# Mutating a minibinder against a Rac exchanger 2 protein

The binder covers a surface made of exposed strands, neighboring helices and the loops around them. This surface belongs to a *Lithohypha guttulata* protein annotated as phosphatidylinositol 3,4,5-trisphosphate-dependent Rac exchanger 2, of which the sequence shown may be one domain. The 64-residue binder meets it with one strand, two helices and adjoining loops.

Target: MALTPSTNPLVWIDCEMTGLDPNTDRILSISCYITDHELNLIDKKGYHTIVSTPKSVLDAMGEWCQRTHTANGLVEACLSSSAISAELASTQLLAVHADKMFLMQQPWAPVLKHLHYRILDVSAIKEATRRWCNDDVLTGVPMKKLTHSADEDIRESIEEARYYMGLFRGFNNAQGRGGQDARDGMKSAEGG

Starting binder: SPSFSSVLVIVADGPGVTVEEVFELLSLILPLQAKRDDDDDASEEDKELYREAMSVLISMMRSQ

The predicted pose of the binder on its target:
């Protein structure tokens, strides 16, 4: 079954790394999912790859990375036989990209000159909620497990975004019902 | 949690084609990463390209 084009798709990408120094650090894993305008996964399995990494490189990571990536199983996965070479990961990533080109239908040239993107920043929405909404709205935000597993992080971010989608759609529903009925003198009760 | 573990969420149906550019960026980085692990002759051009591409990726991930 071919993928059906979707309006307002979002692409969710998580890359786990050995650190943040572009001279020395490297990618350990890549996970990618695509959602439709209702935040439903278009492909429930998504794309996930773990890059085979020498133990000496993993041992050289800073303390936070070593602790975090050991606890979430990424270090073990990078050393396991299921991890793949960076070259194979690149080939698989291009194949995943080709499968998704139907949704975007764009042939493109090299990216380094002027990478242009628009993002949906879920953490910015959370901060706005903390600053400008009641505390009970913020307490409704789904809890995150802080595992830093790429697959789990993406799924938790989607669920957080779904909570915000519900809040924004509540405004539309209240305006639809209250706006027309407000000319009739009716008031809606406040929702959570 | 540190910002480099953040999930990047890209709007795919707007103006511009940022999803393809991110995938191409990752596909550029990964072979260059493999050269750094070997004793193969990674040229200075390869090292500079890797640094530039990784700098872009890290910048995108830290914007979250």
């Amino acid at each position: 079954m071919a993928l059906t084009p979707s309006t307002n798709p979002l692409v969710w990408i998580d890359c786990e790394m050995t650190g943040l120094d572009p001279n020395t650090d490297r990618i350990l894993s890549i996970s990618c999912y695509i959602t439709d305008h209702e935040l439903n996964l278009i492909d429930k399995k998504g794309y996930h790859t773990i890059v085979s990494t020498p133990k000496s490189v993993l041992d050289a990571m800073g303390e936070w990375c070593q602790r975090t990536h050991t606890a979430n199983g990424l270090v073990e996965a990078c050393l396991s036989s299921s991890a793949i070479s960076a070259e194979l990961a690149s080939t698989q990533l291009l194949a995943v990209h080709a499968d998704k080109m139907f949704l975007m239908q764009q042939p493109w040239a090299p990216v380094l000159k002027h990478l242009h993107y628009r993002i949906l920043d879920v953490s910015a929405i959370k901060e706005a909620t903390r600053r400008w909404c009641n505390d009970d709205v913020l307490t409704g935000v789904p809890m995150k497990k802080l595992t830093h597993s790429a697959d789990e992080d993406i799924r938790e971010s989607i669920e957080e975004a779904r909570y915000y989608m519900g809040l924004f759609r509540g405004f539309n529903n209240a305006q639809g019902r209250g706006g027309q009925d407000a000319r009739d003198g009716m008031k809606s009760a406040e929702g959570g | 949690s540190p910002s480099f573990s953040s999930v990047l969420v890209i709007v795919a149906d707007g103006p511009g084609v940022t999803v393809e550019e991110v995938f191409e960026l990752l596909s550029l980085i990964l072979p260059l990463q493999a050269k750094r692990d070997d004793d193969d002759d990674a040229s200075e051009e390869d090292k500079e390209l890797y640094r530039e591409a990784m700098s872009v990726l890290i910048s995108m991930m830290r914007s979250q």

All structures and outcomes here are computed predictions, not experimental measurements. Mutations always refer to the binder, and each variant is built on and compared with the running best, initially the starting design.

## P2L/I10V/I58S

With P2L/I10V/I58S, predicted affinity decreases. Binder Ile58, in the second helix, rests against target Met17, Leu20 and Pro22, whereas serine only grazes the first two. Leucine at loop position 2 also loses most of proline's contact with target Trp64, while strand residue Val10 keeps the backbone hydrogen bond to target Val11. Lost nonpolar contact is a plausible cause, and the starting design stays.

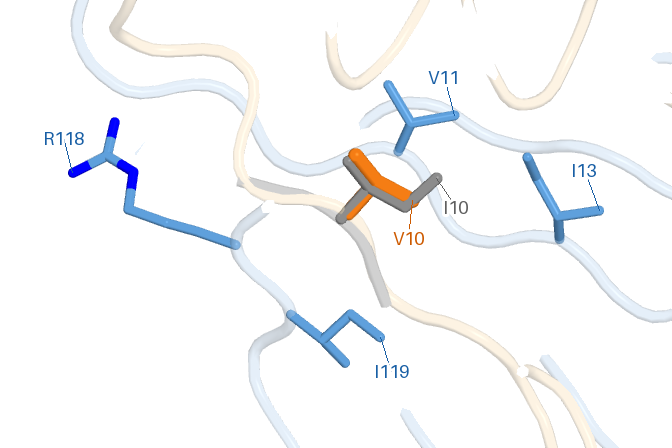
I10V near target Val11, Ile13, Arg118 and Ile119, with the old side chain gray, the new one orange and target residues blue. In every panel, a dashed line is a polar contact in that particular model; some don't hold up in repeat predictions, and the text doesn't count them.

## E20D/L26S/I58R

This variant is predicted to bind far worse and is set aside. The model cannot place it reliably, so its contacts are unknown. In the binder's first helix, Glu20 originally meets target His97 and Met101, and Leu26 meets target Ile30 and Leu93. Putting serine and arginine into the nonpolar sites of binder Leu26 and Ile58 probably hurts, though no single mutation can be blamed.

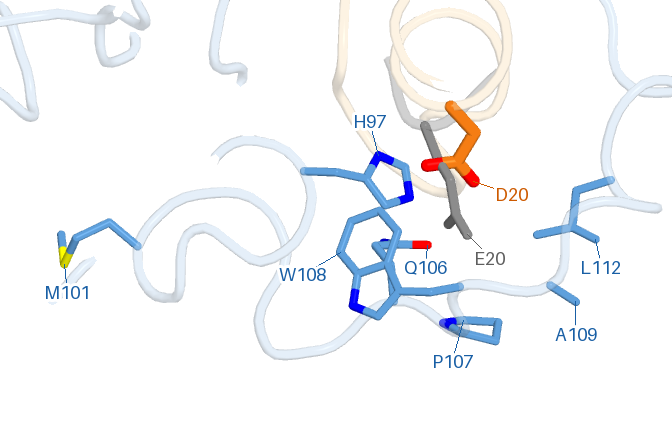
E20D with target His97, Met101 and Trp108.

## L8I/E20D/M60L

Predicted affinity is essentially unchanged by L8I/E20D/M60L, so the starting design remains. Binder Ile8 keeps the backbone pairing with target Ile13 but loses contact with target Ile119, and Leu60 gives up methionine's contact with target Tyr117. Binder Asp20 hydrogen-bonds to target His97. Its tolerance here suggests that the previous variant suffered mainly from L26S, I58R or both.

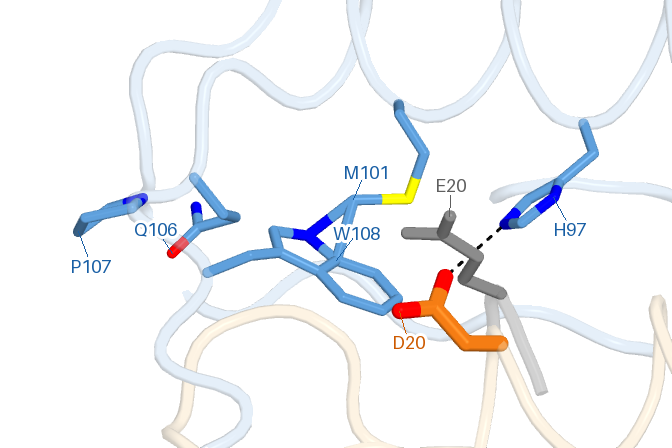
E20D beside target His97 and Met101.

## S3P/F4V/V56I

The S3P/F4V/V56I variant is predicted to bind more tightly and becomes the running best. In the binder's opening loop, Ser3 has no lasting partner, but proline lies against target Leu20 and Trp64. Binder Val4 retains phenylalanine's contact with target Trp64 and trades target Leu20 and Cys65 for His148. Binder Ile56 makes no consistent contact in this model. Proline may stiffen the loop while covering nonpolar surface, but its share of the gain is not isolated.

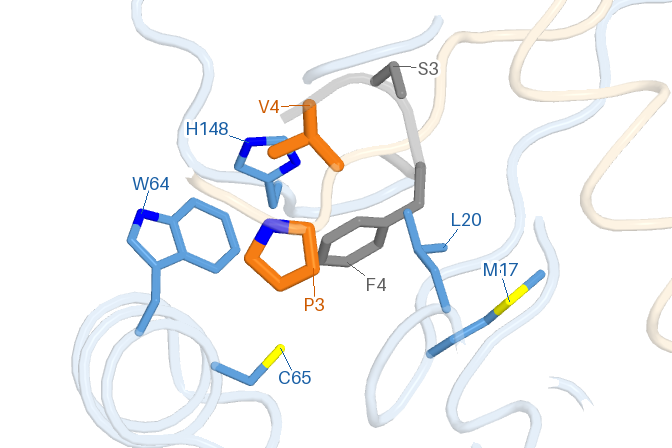
F4V and S3P near target Leu20, Trp64, Cys65 and His148.

## V4N/E24K/Q33A

Predicted affinity increases with V4N/E24K/Q33A, and all three mutations are carried forward. In the binder's first helix, Glu24 has no stable contact in the running best, whereas lysine reaches target Trp108. Its long hydrocarbon stem and positive charge both suit an aromatic neighbor, which may contribute. Binder Asn4 still meets target Trp64, while Ala33 gives up glutamine's hydrogen bond to the target Ile27 backbone.

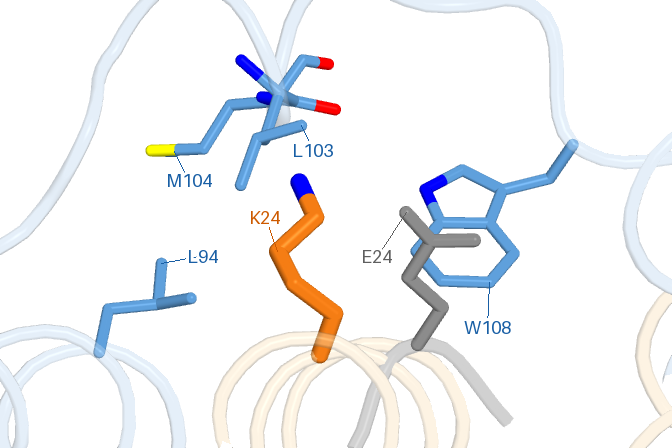
E24K among target Leu94, Leu103, Met104 and Trp108.

## I10H/R36E/I56L

Here the binder is predicted to bind much more weakly, and the variant is dropped. Binder His10 loses the backbone hydrogen bond to target Val11, and nearby binder Ala12 loses its bond to target Pro9. Glutamate at binder position 36 forfeits arginine's hydrogen bonds to the backbone of target Asn23 and Thr24. Binder Leu56 keeps target Leu115 and exchanges Leu112 for Tyr117. Disrupted strand pairing is a likely contributor, since isoleucine favors a strand more than histidine does.

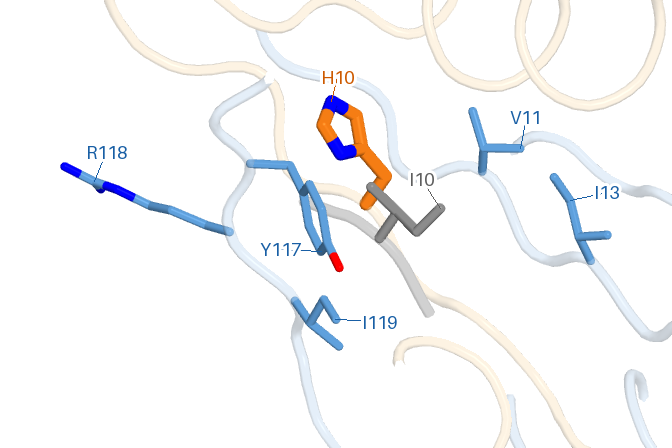
I10H near target Val11, Ile13 and Arg118.

## F23M/K24R/I58L

F23M/K24R/I58L leaves predicted affinity about level, and the running best stands. In the first helix, binder Met23 keeps phenylalanine's contacts with target Cys32 and Ile34 but loses Leu93 and Val96. Binder Arg24 stays against target Trp108 and adds hydrogen bonds to the backbone of target Leu103 and Gln106. Binder Leu58 preserves isoleucine's partners. Each replacement retains the old side chain's character, although gains could be masking losses.

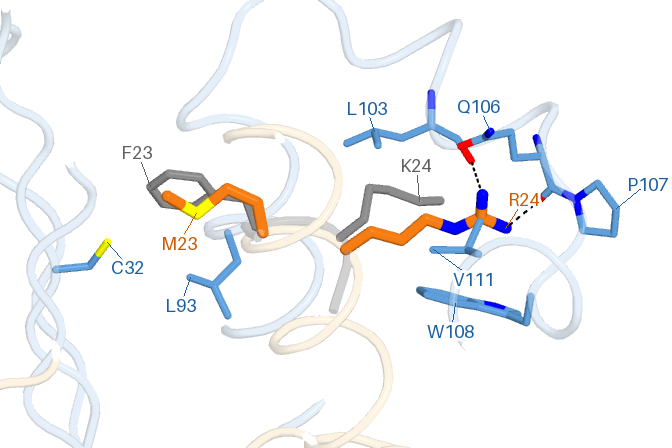
K24R and F23M with target Cys32, Leu93, Leu103, Gln106 and Trp108.

## E20F

E20F alone makes no appreciable difference to predicted affinity and is not kept. Like glutamate, phenylalanine touches target His97, though it loses target Leu103. Together with the tolerated aspartate, this suggests that binder position 20 has no strict need for charge or bulk.

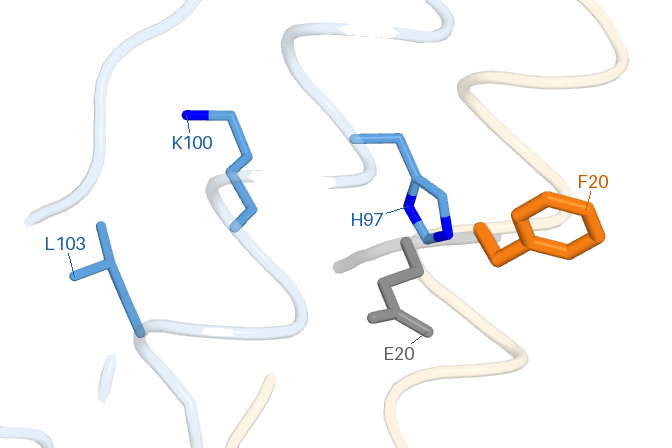
E20F near target His97, Lys100 and Leu103.

## N4S

With N4S, the binder is predicted to bind about as well as before, so asparagine stays. Serine loses asparagine's contact with target Trp64 and finds no replacement. That particular loop contact therefore appears to contribute little.

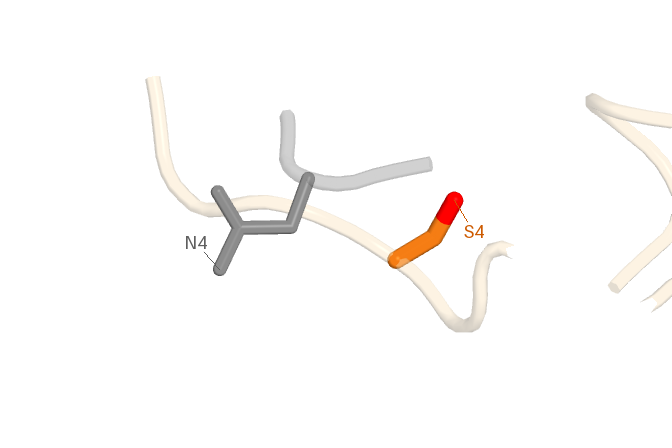
N4S, with the old binder overlaid on the new pose and no target residue near enough to draw.

## K24L/A33Q/R36A

Predicted affinity falls for K24L/A33Q/R36A, which is discarded. Binder Leu24 keeps target Trp108 and adds Leu103 and Met104, and Gln33 restores the hydrogen bond to target Ile27. Binder Ala36, however, cannot make arginine's bonds to target Asn23 and Thr24. Losing those bonds or the positive charge at binder position 24 may outweigh the added contacts.

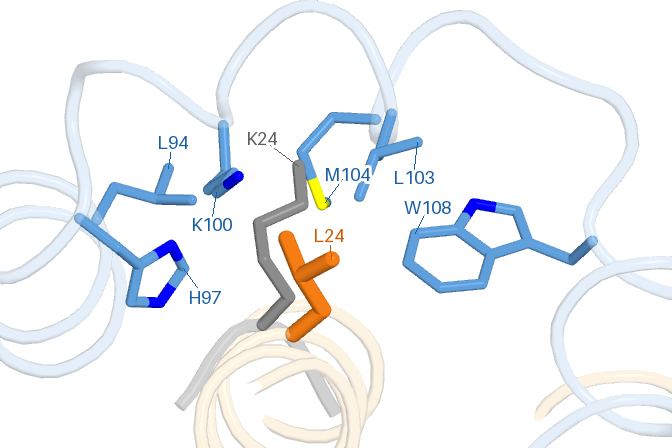
K24L among target Leu103, Met104 and Trp108.

## P31K

The single mutation P31K is predicted to bind better and becomes the running best. Binder Pro31, within the first helix, sits against target Ser90. Lysine instead forms a salt bridge with target Glu87, and binder Ser27 gains hydrogen bonds to target Ser90. The charge pairing probably helps, as may removing a proline, which cannot donate a helical backbone hydrogen bond.

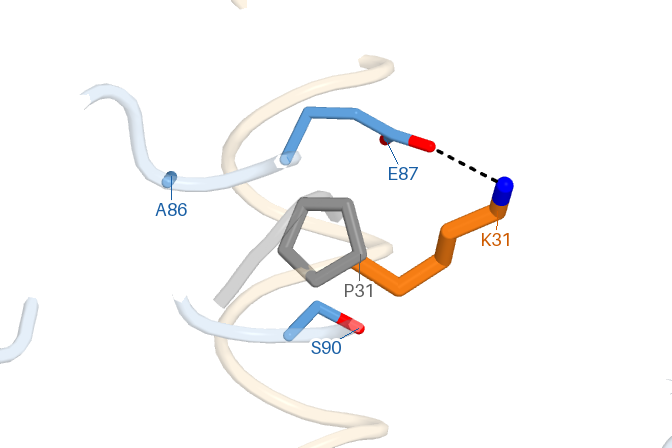
P31K beside target Ala86, Glu87 and Ser90.

## F23Y

Predicted affinity holds steady with F23Y, and phenylalanine is retained. Tyrosine keeps the contacts with target Cys32, Ile34, Leu93 and Val96 and adds His97. Its hydroxyl makes no hydrogen bond to the target, so the pocket seems to accept it without rewarding it.

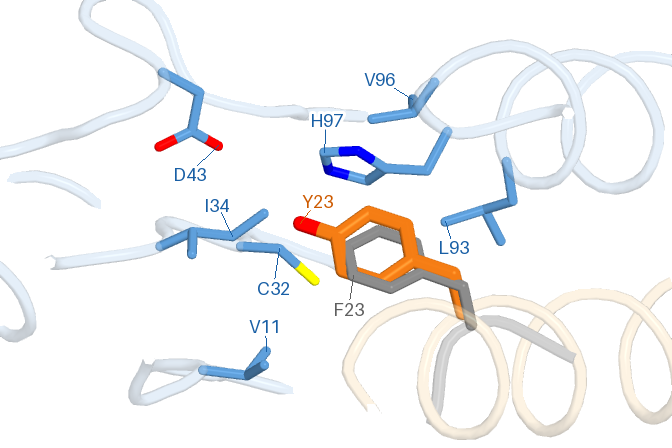
F23Y among target Cys32, Ile34, Leu93, Val96 and His97.

## L25Y/L30W/I56V

This combination sharply decreases predicted affinity and is rejected. In the first helix, binder Trp30 keeps leucine's contacts with target Ile27, Ala86, Ala89 and Ser90, extends toward Val51 and Leu93, and hydrogen-bonds to target Thr49. Binder Tyr25 lies against target Leu112 and Leu115, which position 56 releases on shrinking to valine. The added contacts do not explain the decline. Bulky rings may displace the helix, consistent with binder Lys24 leaving target Trp108.

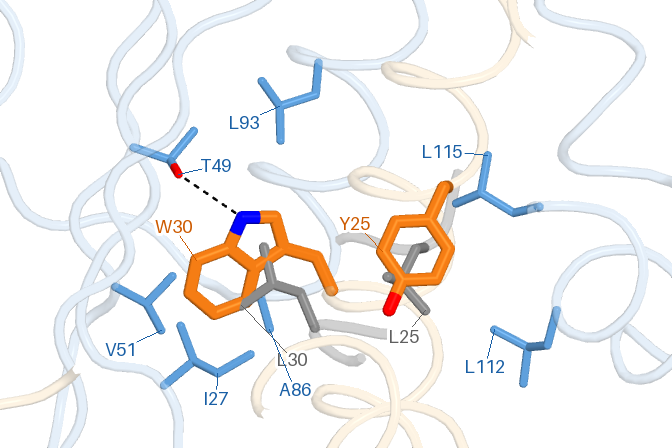
L30W and L25Y with target Ile27, Thr49, Ala86, Leu112 and Leu115.

## L30M/K31D/R62E

The L30M/K31D/R62E variant is predicted to bind worse, leaving the running best in place. Binder Met30 keeps leucine's partners, and position 62 only brushes target Leu20 with either side chain. Binder Asp31 loses the salt bridge and puts negative charge near target Glu87. That reversal is the likeliest cause, in keeping with the isolated gain from P31K.

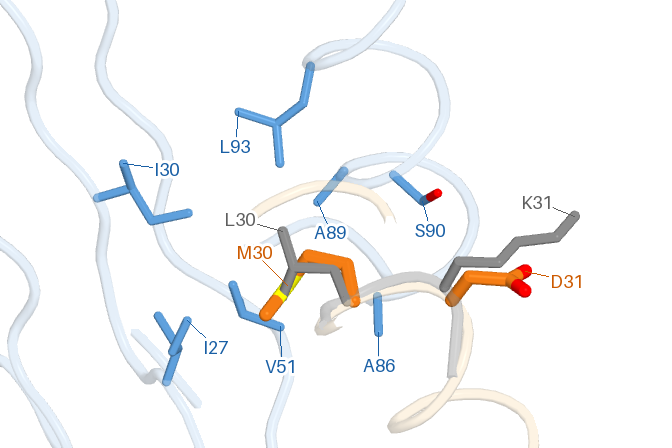
L30M and K31D near target Ile27, Ala86, Ala89 and Ser90.

## S1T/I29K/S63N

Predicted affinity drops steeply with S1T/I29K/S63N, and none of the mutations is adopted. Binder Thr1 loses the backbone hydrogen bond to target Glu16. In the first helix, binder Ile29 lies against target Ile27, but lysine makes no lasting contact. Binder position 63 is marginal before and after. Replacing a hydrophobic contact with a charge may be the main cost, although the effects are not separated.

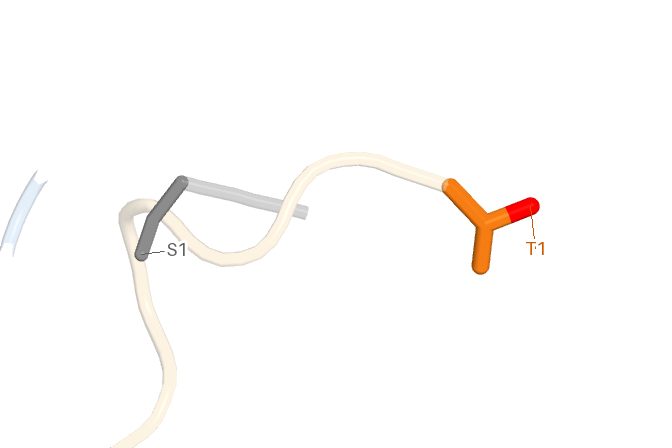
S1T, with the old binder superimposed on the new pose and no target residue close enough to show.

## The resulting design

The overall best is the P31K variant, which differs from the start by S3P/F4N/E24K/P31K/Q33A/V56I. It is predicted to bind far better than the starting design, with a confidently modelled interface.

Final binder: SPPNSSVLVIVADGPGVTVEEVFKLLSLILKLAAKRDDDDDASEEDKELYREAMSILISMMRSQ

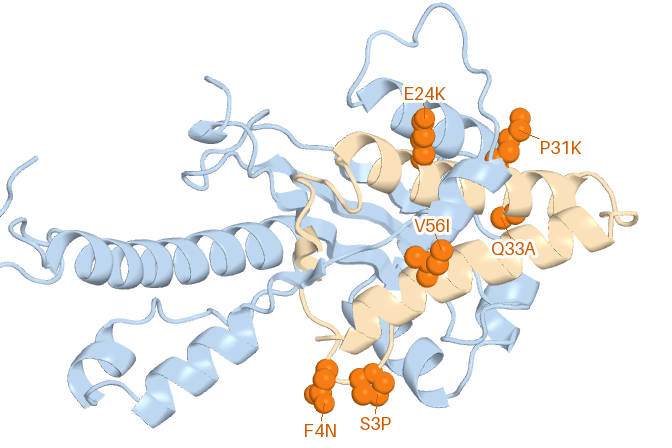
The final complex, with the target pale blue, the binder pale orange and the mutated side chains as orange spheres.

## What this target wants from a binder

The predictions favor an intact strand at binder positions 8 to 11, paired with target Val11, Ile13, Arg118 and Leu120, with isoleucine retained at position 10. They also favor hydrophobic helical faces. Binder Phe23 and Leu26 meet the region around target Leu93, Ile29 and Leu30 cover target Ile27, Ile56 meets target Leu112 and Leu115, and isoleucine or leucine at position 58 covers target Leu20 and Pro22.

Among charged residues, binder Lys31 opposite target Glu87 has the clearest support. Lysine or arginine at binder position 24 suits target Trp108, and binder Arg36 appears worth keeping for its hydrogen bond to the target Asn23 backbone. Binder positions 4 and 20 are comparatively permissive.

The predictions argue against polar or charged residues at binder positions 26, 29 and 58, histidine at 10, an acid at 31, and large aromatics at 25 and 30 together. These cautions come from combined mutations, so each is an inference about its position.